Client: The target is a DUF1871 family protein from Bacillaceae: MKRLALPIVTKHINQWDPEYLLELGAPDDEYEYEIKQIVKAVLESKDEIEVAEAIQDTFRRAFDREYDYEECHTIAAKIWKELYE

The starting antibody Fv, with each chain numbered sequentially, is: VH: EVQLQESGPSLVKPSQTLSLTCSVTGDSVARASWSWIRKFPGNKLEYMGYIRIRGTTHYHPSLKSRISITRDTSKNQYYLQLNSVTTEDTATYYCARANLYYWGQGTSVTVSS VL: DIVLTQSPATLSVTPGDSVSLSCRASQSIDDDVHWYQQKSHESPRLLIKYADELMSGIPSRFSGSGSGTDFTLSINSVETEDFGMYFCQQREEEIGTFGGGTKLEIK

A model of the two together, with the target as the first chain:
């Protein structure tokens, strides 16, 4: 399951690029740690709400600022749908 | 190709601040995350911390009270400051891109009176 | 909190021997183990990422295996250029830790 989740989470997190790091020209592994944390959460979560909270918490810890829940939920829903539906 | 080069003093007295510079070529400091690693006598490696593109820093818990990693994107450099050094901070210091794909050559620092 | 224990501390071999170096984690880290080589007077070089992914330009005689807590770096037919220190690193934590290293030396 981790092998299926990793490319899905990577795609959606990198497309989201909430800090504009990839747009600025950062290496495509710049969010790798955040992606690993989110993959773990996706595999342990009961629903997309828990994934959204994990995305929000992961990025708050990484970049030391608050992230909009609805924005995180949008990303979580895309991941959840592609992985589980 | 990415190249990193450390510079700074080779000898620092106890209780002083160790300050090192990493000069980067082949990549922009502004567009990646950058780290400091050290190797103690006896070949023990320690990942000291790193600075993210937006300036957020992440430090080894044992160093958090006395470490600072900063950068100057106009000079394409980033820096280590380690306050209140002791002889236990004697090590070879490396700068590296945060994913550790590219390392500097290392600079030897001795803390001694 | 994740401790990596490398064994043996020193491994003495003759060129041509095949060897295995061990890295054991104090808790499961899935495949988040990375192997570095450091020759005398050089900086570390990443050999293998994520337990078994060989980096570009690294000779095929190097390979990695393991998952969970027990990881192995294998060198098939050691060459004289392979002598030096080998470190494992976990990156499960944001600030990853290194093992204590294995010295590969000529017998």
């Amino acid at each position: 399951m981790k092998r299926l989740a990793l490319p899905i989470v990577t795609k959606h997190i990198n497309q989201w690029d909430p800090e504009y790091l990839l747009e600025l020209g950062a290496p495509d592994d710049e969010y790798e740690y955040e992606i690993k944390q989110i993959v773990k959460a996706v595999l342990e979560s009961k629903d997309e709400i828990e994934v959204a909270e994990a995305i929000q918490d992961t990025f708050r810890r990484a970049f030391d600022r608050e992230y909009d829940y609805e924005e995180c939920h949008t990303i979580a829903a895309k991941i959840w749908k592609e992985l589980y539906e | 190709e990415v190249q990193l080069q450390e510079s700074g003093p080779s000898l620092v007295k106890p209780s002083q601040t160790l300050s090192l510079t990493c000069s980067v070529t082949g990549d922009s400091v502004a567009r990646a995350s950058w780290s400091w690693i050290r190797k103690f006598p006896g070949n023990k490696l320690e990942y000291m911390g790193y600075i993210r593109i937006r300036g957020t820093t992440h430090y080894h818990p044992s160093l958090k009270s006395r470490i600072s990693i900063t950068r100057d994107t106009s000079k394409n450099q980033y820096y280590l400051q380690l306050n209140s050094v002791t002889t236990e901070d004697t090590a070879t210091y490396y700068c590296a891109r945060a994913n550790l794909y590219y390392w500097g050559q290392g600079t030897s620092v001795t803390v001694s009176s | 909190d994740i401790v990596l224990t490398q064994s043996p501390a020193t491994l003495s071999v003759t060129p041509g021997d095949s060897v295995s170096l061990s890295c054991r984690a104090s808790q499961s880290i899935d495949d988040d183990v990375h192997w570095y080589q450091q020759k005398s007077h050089e900086s570390p070089r990443l050999l293998i990422k994520y337990a078994d992914e060989l980096m570009s330009g690294i000779p095929s005689r190097f390979s990695g295996s393991g998952s969970g807590t027990d990881f192995t770096l294998s060198i098939n037919s050691v060459e004289t250029e392979d002598f030096g220190m080998y470190f494992c690193q976990q990156r499960e934590e944001e600030i990853g830790t290194f093992g204590g290293g294995t010295k590969l030396e000529i017998k």

Consultant: All the structures and outcomes here are computational predictions, untested by experiment.

Client: What does VH T56N do?

Consultant: It makes a better predicted binder. Threonine at this CDR-H2 position rests against target F63. Asparagine keeps that contact and adds a hydrogen bond to the backbone of target A62, which probably explains the gain, although VL D32 stops packing against target K36. This mutant becomes the working design.

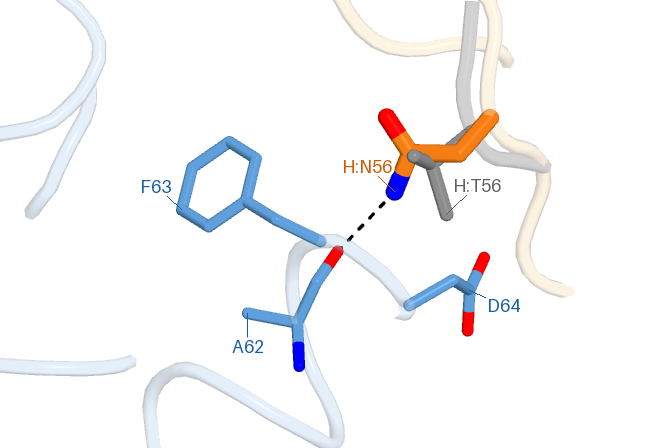
VH T56N beside target A62, F63 and D64, with the old side chain gray, the new one orange and target residues blue. These views use one predicted model apiece and draw its polar contacts as dashes; some don't hold up in repeat predictions, and the text doesn't count them.

Client: What about VH S33Y with VL E94W?

Consultant: The pair is predicted to destabilize the complex greatly. In the working design, VH S33 in CDR-H1 hydrogen-bonds to target E30, and VL E94 in CDR-L3 lies against target Y33. The mutant cannot be placed reliably on the target. Two large rings may crowd the interface, but their effects are not separated here.

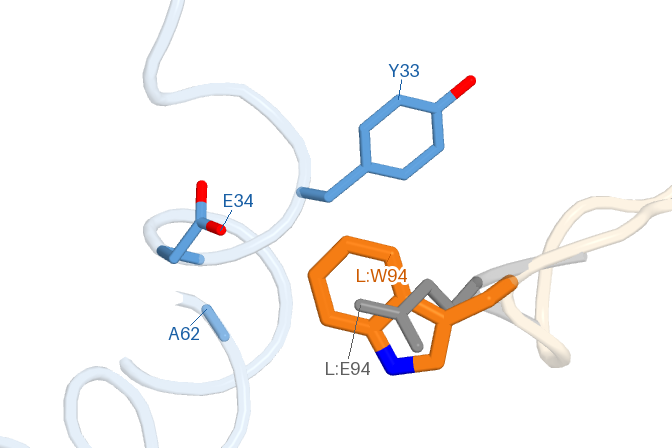
VL E94W near target Y33, E34 and A62.

Client: How does VL Y50R fare?

Consultant: It is a far poorer predicted binder. The CDR-L2 tyrosine both hydrogen-bonds to target E32 and packs against it, whereas arginine only grazes target L6 and E32. A positive charge might seem suited to a glutamate, but no salt bridge forms, suggesting that the tyrosine's fit matters more.

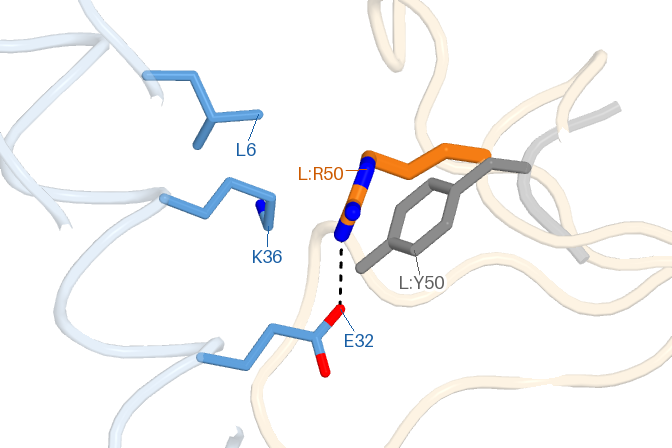
VL Y50R with target L6, E32 and K36.

Client: And VH R54K together with VL E93T?

Consultant: Predicted binding is essentially unchanged, and the working design stays. Lysine in CDR-H2 preserves arginine's salt bridge to target E19 and its hydrogen bond to that residue's backbone, while packing against target E19 and L21. VL position 93 only brushes target Y33 with either side chain.

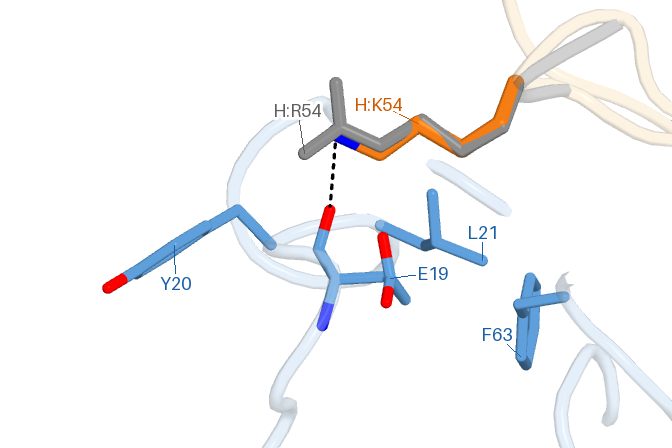
VH R54K among target E19, Y20, L21 and F63.

Client: What happens with VL E92S and E93W?

Consultant: They make a much poorer predicted binder. Serine in CDR-L3 trades the salt bridge with target K40 for a hydrogen bond, and its backbone bonds to target Q37. The tryptophan hardly reaches target Y33, like the glutamate before it, and VL D31 gains packing against target K2. These contacts do not readily explain so large a drop.

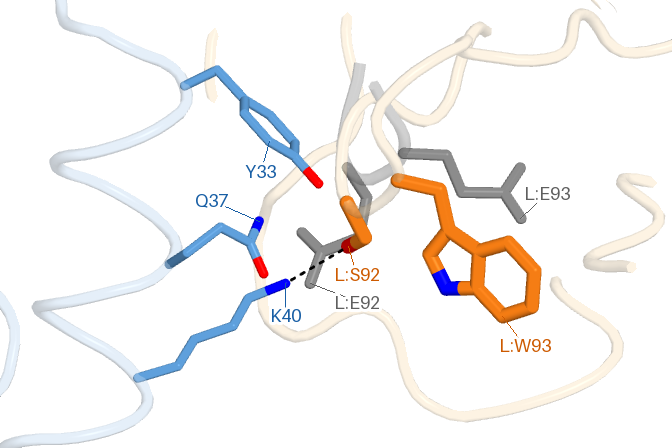
VL E92S and E93W beside target Y33, Q37 and K40.

Client: What does VL E94W do alone?

Consultant: It is predicted to destabilize the complex. Tryptophan keeps glutamate's contact with target Y33 and extends to target R61 and A62, so touching more surface is not enough; the site may suit a smaller, polar residue. The drop is milder than with VH S33Y included, implying that the VH mutation does harm of its own in that pair.

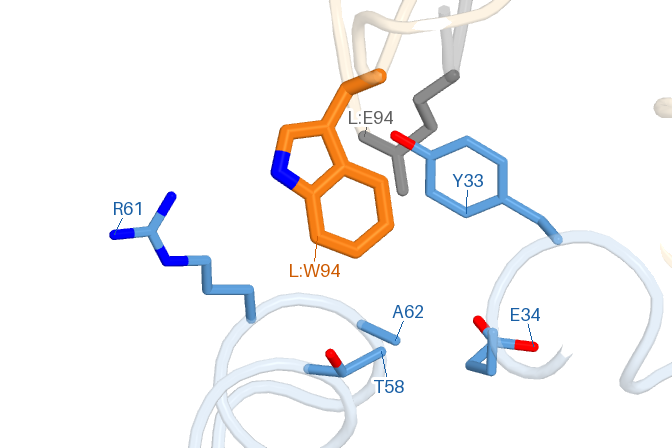
VL E94W with target Y33, E34, T58, R61 and A62.

Client: How about VH H58E?

Consultant: This is a far poorer predicted binder. The CDR-H2 histidine sits against target A62 and hydrogen-bonds to its backbone, but with glutamate no dependable binding arrangement emerges. A charged glutamate cannot donate a hydrogen bond and lacks a ring for packing, either of which could matter.

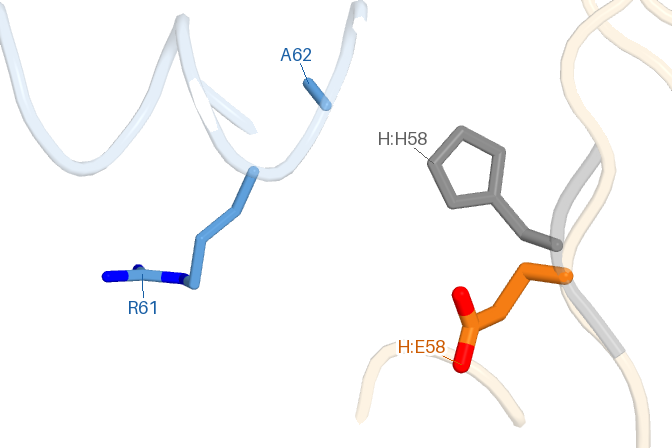
VH H58E next to target R61 and A62.

Client: Suppose VH R54I, VH H58E and VL Y50K are combined?

Consultant: Together they are predicted to destabilize the complex severely. They remove the side chains that bond to target E19, A62 and E32, respectively, and the mutant's placement is uncertain. VH H58E is already very damaging alone, so this says little about the other two.

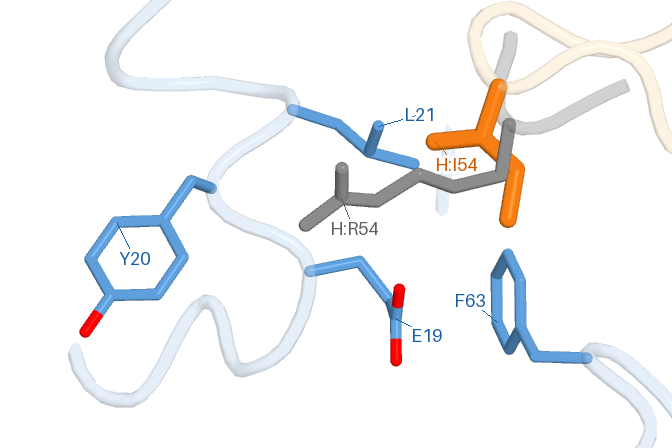
VH R54I near target E19, Y20, L21 and F63.

Client: What comes of VH N56R and N99H with VL Y50W?

Consultant: The result is a much poorer predicted binder, despite new contacts. VH R56 keeps the bond to target A62 and exchanges packing on target F63 for packing and a salt bridge with target D64. In CDR-H3, where asparagine scarcely meets target D29, histidine bonds to that residue's backbone and packs against target D29 and E32.

However, VL W50 leaves target E32 for target K2 and K36, and VL R91 loses its backbone hydrogen bond to target K36, while VL D31 gains packing on target K2. The VL losses may outweigh the gains, though no mutation is isolated.

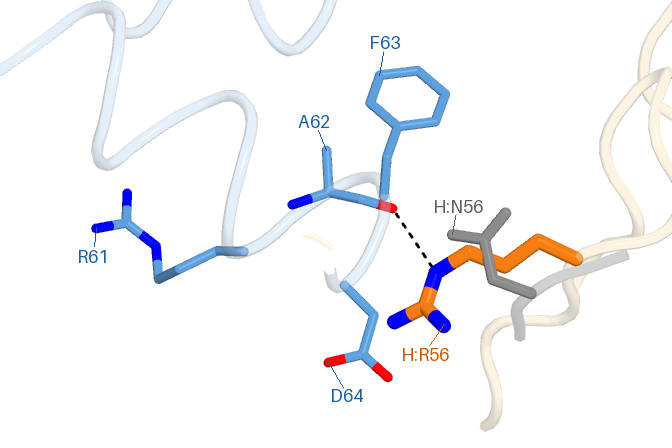
VH N56R alongside target R61, A62, F63 and D64.

Client: And VH R52L, H58F and R97K?

Consultant: That set is predicted to destabilize the complex greatly, leaving no trustworthy pose. VH R52 in CDR-H2 normally forms salt bridges with target E30 and E34, bonds to the E30 backbone and lies against target F63. Leucine cannot supply those polar interactions. The other mutations alter residues touching target A62 and P27, so the blame may be shared.

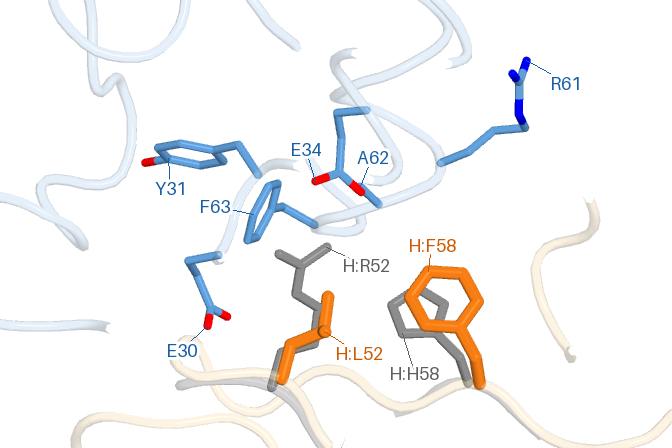
VH R52L and H58F, overlaid on the working design's pose, near target E30, E34, A62 and F63.

Client: What about VH R52Q with VH N56S?

Consultant: This mutant is a far poorer predicted binder, with no clear position on the target. Glutamine is polar but lacks the charge to pair with target E30 and E34, and serine may be too short to reach the backbone of target A62. Either loss could contribute.

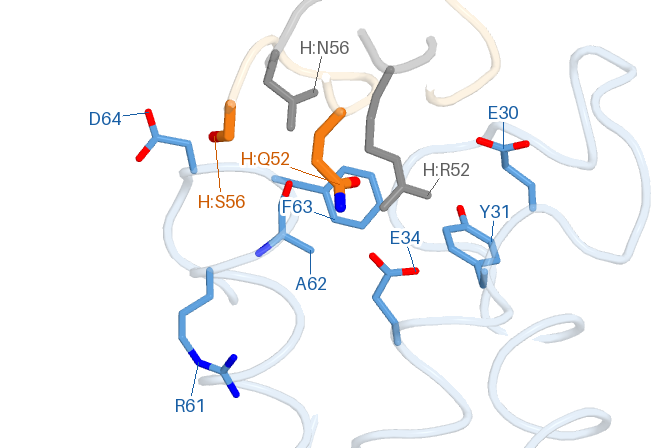
VH R52Q and N56S with target E30, E34, A62 and F63.

Client: How does VH R54Y turn out?

Consultant: It is predicted to destabilize the complex. Tyrosine still bonds to the backbone of target E19 and packs against target E19, L21 and L24, but the salt bridge disappears, as does the bond from VH H58 to target A62. Since lysine appears tolerated here, positive charge probably matters more than extra packing.

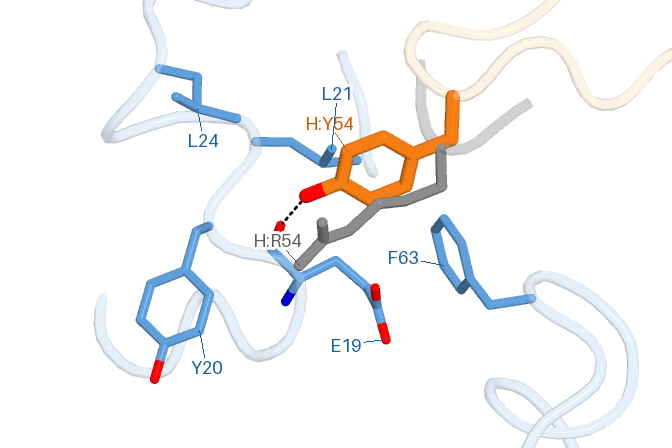
VH R54Y among target E19, Y20, L21 and L24.

Client: What is the effect of VL R91W?

Consultant: It gives a poorer predicted binder. The backbone hydrogen bond from this CDR-L3 position to target K36 survives. Tryptophan now leans on target Y33, but VL E94 loses its own contact there, so the ring may be displacing a useful neighbor.

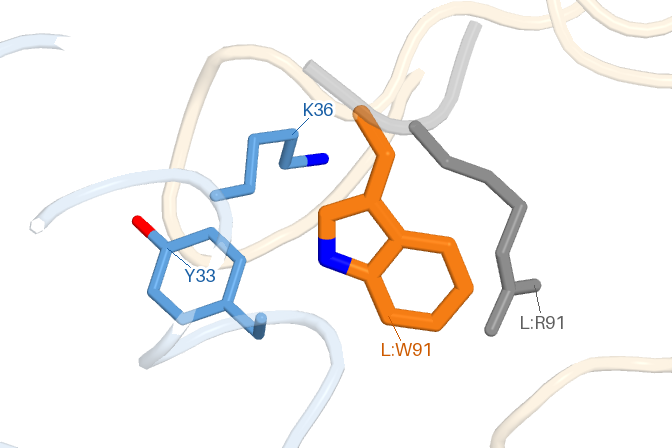
VL R91W beside target Y33 and K36.

Client: And VL E92W with VL E94Q?

Consultant: These are predicted to stabilize the complex, and both enter the working design. Tryptophan replaces the salt bridge to target K40 with packing, plausibly because lysine's long hydrocarbon stem suits an aromatic face. VL Q94 stays against target Y33 and adds a hydrogen bond to it through its own backbone, while VL D32 regains packing on target K36. Neither mutation can take the credit alone.

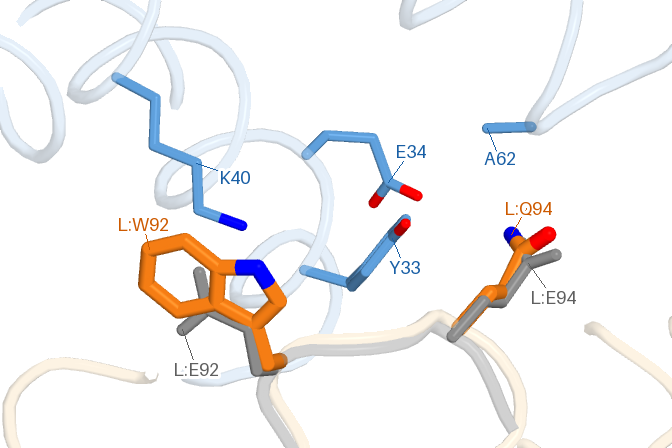
VL E92W and E94Q near target Y33, E34, K40 and A62.

Client: What follows from VH Y101E with VL E93S and Q94D?

Consultant: This is a better predicted binder, and all three carry forward. VL D94 retains glutamine's packing and backbone bond with target Y33, which VL position 93 still only skims. In CDR-H3, a tyrosine that hardly touches target D29 becomes a glutamate close to it, normally an unfavorable pairing of charges. The contacts do not explain the improvement.

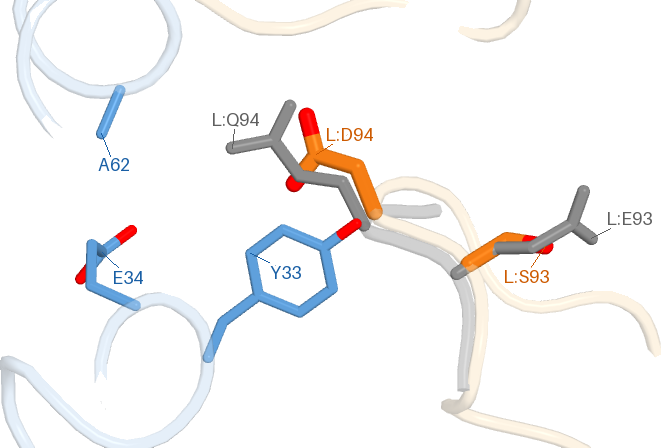
VL Q94D and E93S with target Y33, E34 and A62.

Client: What does VH N56I do?

Consultant: It is predicted to destabilize the complex. Isoleucine keeps the contact with target F63, but its side chain cannot hydrogen-bond to target A62, and VL D32 loses its packing on target K36. Together with the threonine comparison, this suggests that asparagine's hydrogen bond is valuable.

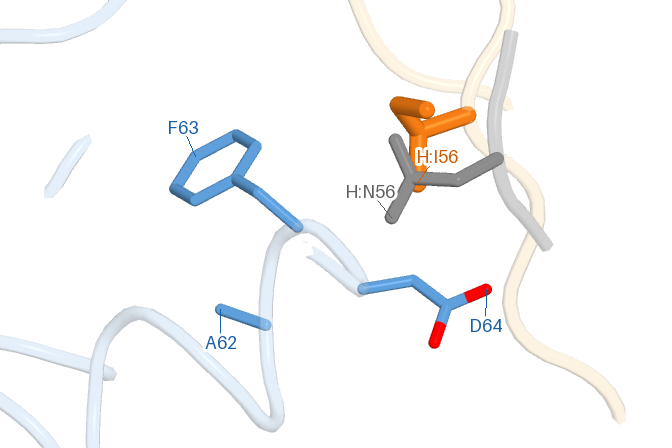
VH N56I beside target A62, F63 and D64.

Client: Which design is best overall?

Consultant: The one carrying VH T56N and Y101E with VL E92W, E93S and E94D. It is a far better predicted binder than the start, with a confidently modelled interface: VH: EVQLQESGPSLVKPSQTLSLTCSVTGDSVARASWSWIRKFPGNKLEYMGYIRIRGNTHYHPSLKSRISITRDTSKNQYYLQLNSVTTEDTATYYCARANLEYWGQGTSVTVSS VL: DIVLTQSPATLSVTPGDSVSLSCRASQSIDDDVHWYQQKSHESPRLLIKYADELMSGIPSRFSGSGSGTDFTLSINSVETEDFGMYFCQQRWSDIGTFGGGTKLEIK

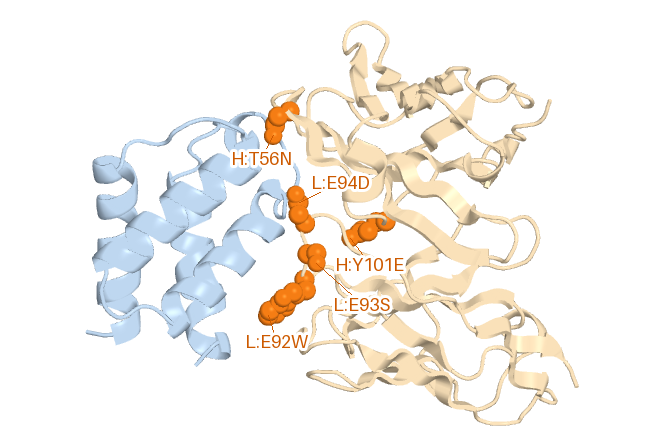
The whole final complex, with the target pale blue, the binder pale orange and side chains that differ from the start as orange spheres.

Client: So what does this target want from a binder?

Consultant: In VH, the predictions favor positive charges facing the target's glutamates: R52 for target E30 and E34, and arginine or lysine at 54 for target E19. They also favor small, polar VH S33 by target E30, with VH N56 and H58 bonding to the backbone of target A62.

In VL, they favor Y50 against target E32 and, as a combination, tryptophan at 92 on target K40 with glutamine or aspartate at 94 on target Y33. VL D30, D31 and D32 pair with target K2 and K36, though no mutant tests them.

The predictions argue against bulky rings at VH 33, VL 91 and VL 94, an acid at VH 58, and replacing VL Y50 or VH R52. Extra contacts alone do not ensure better predicted binding, particularly when existing hydrogen bonds are lost.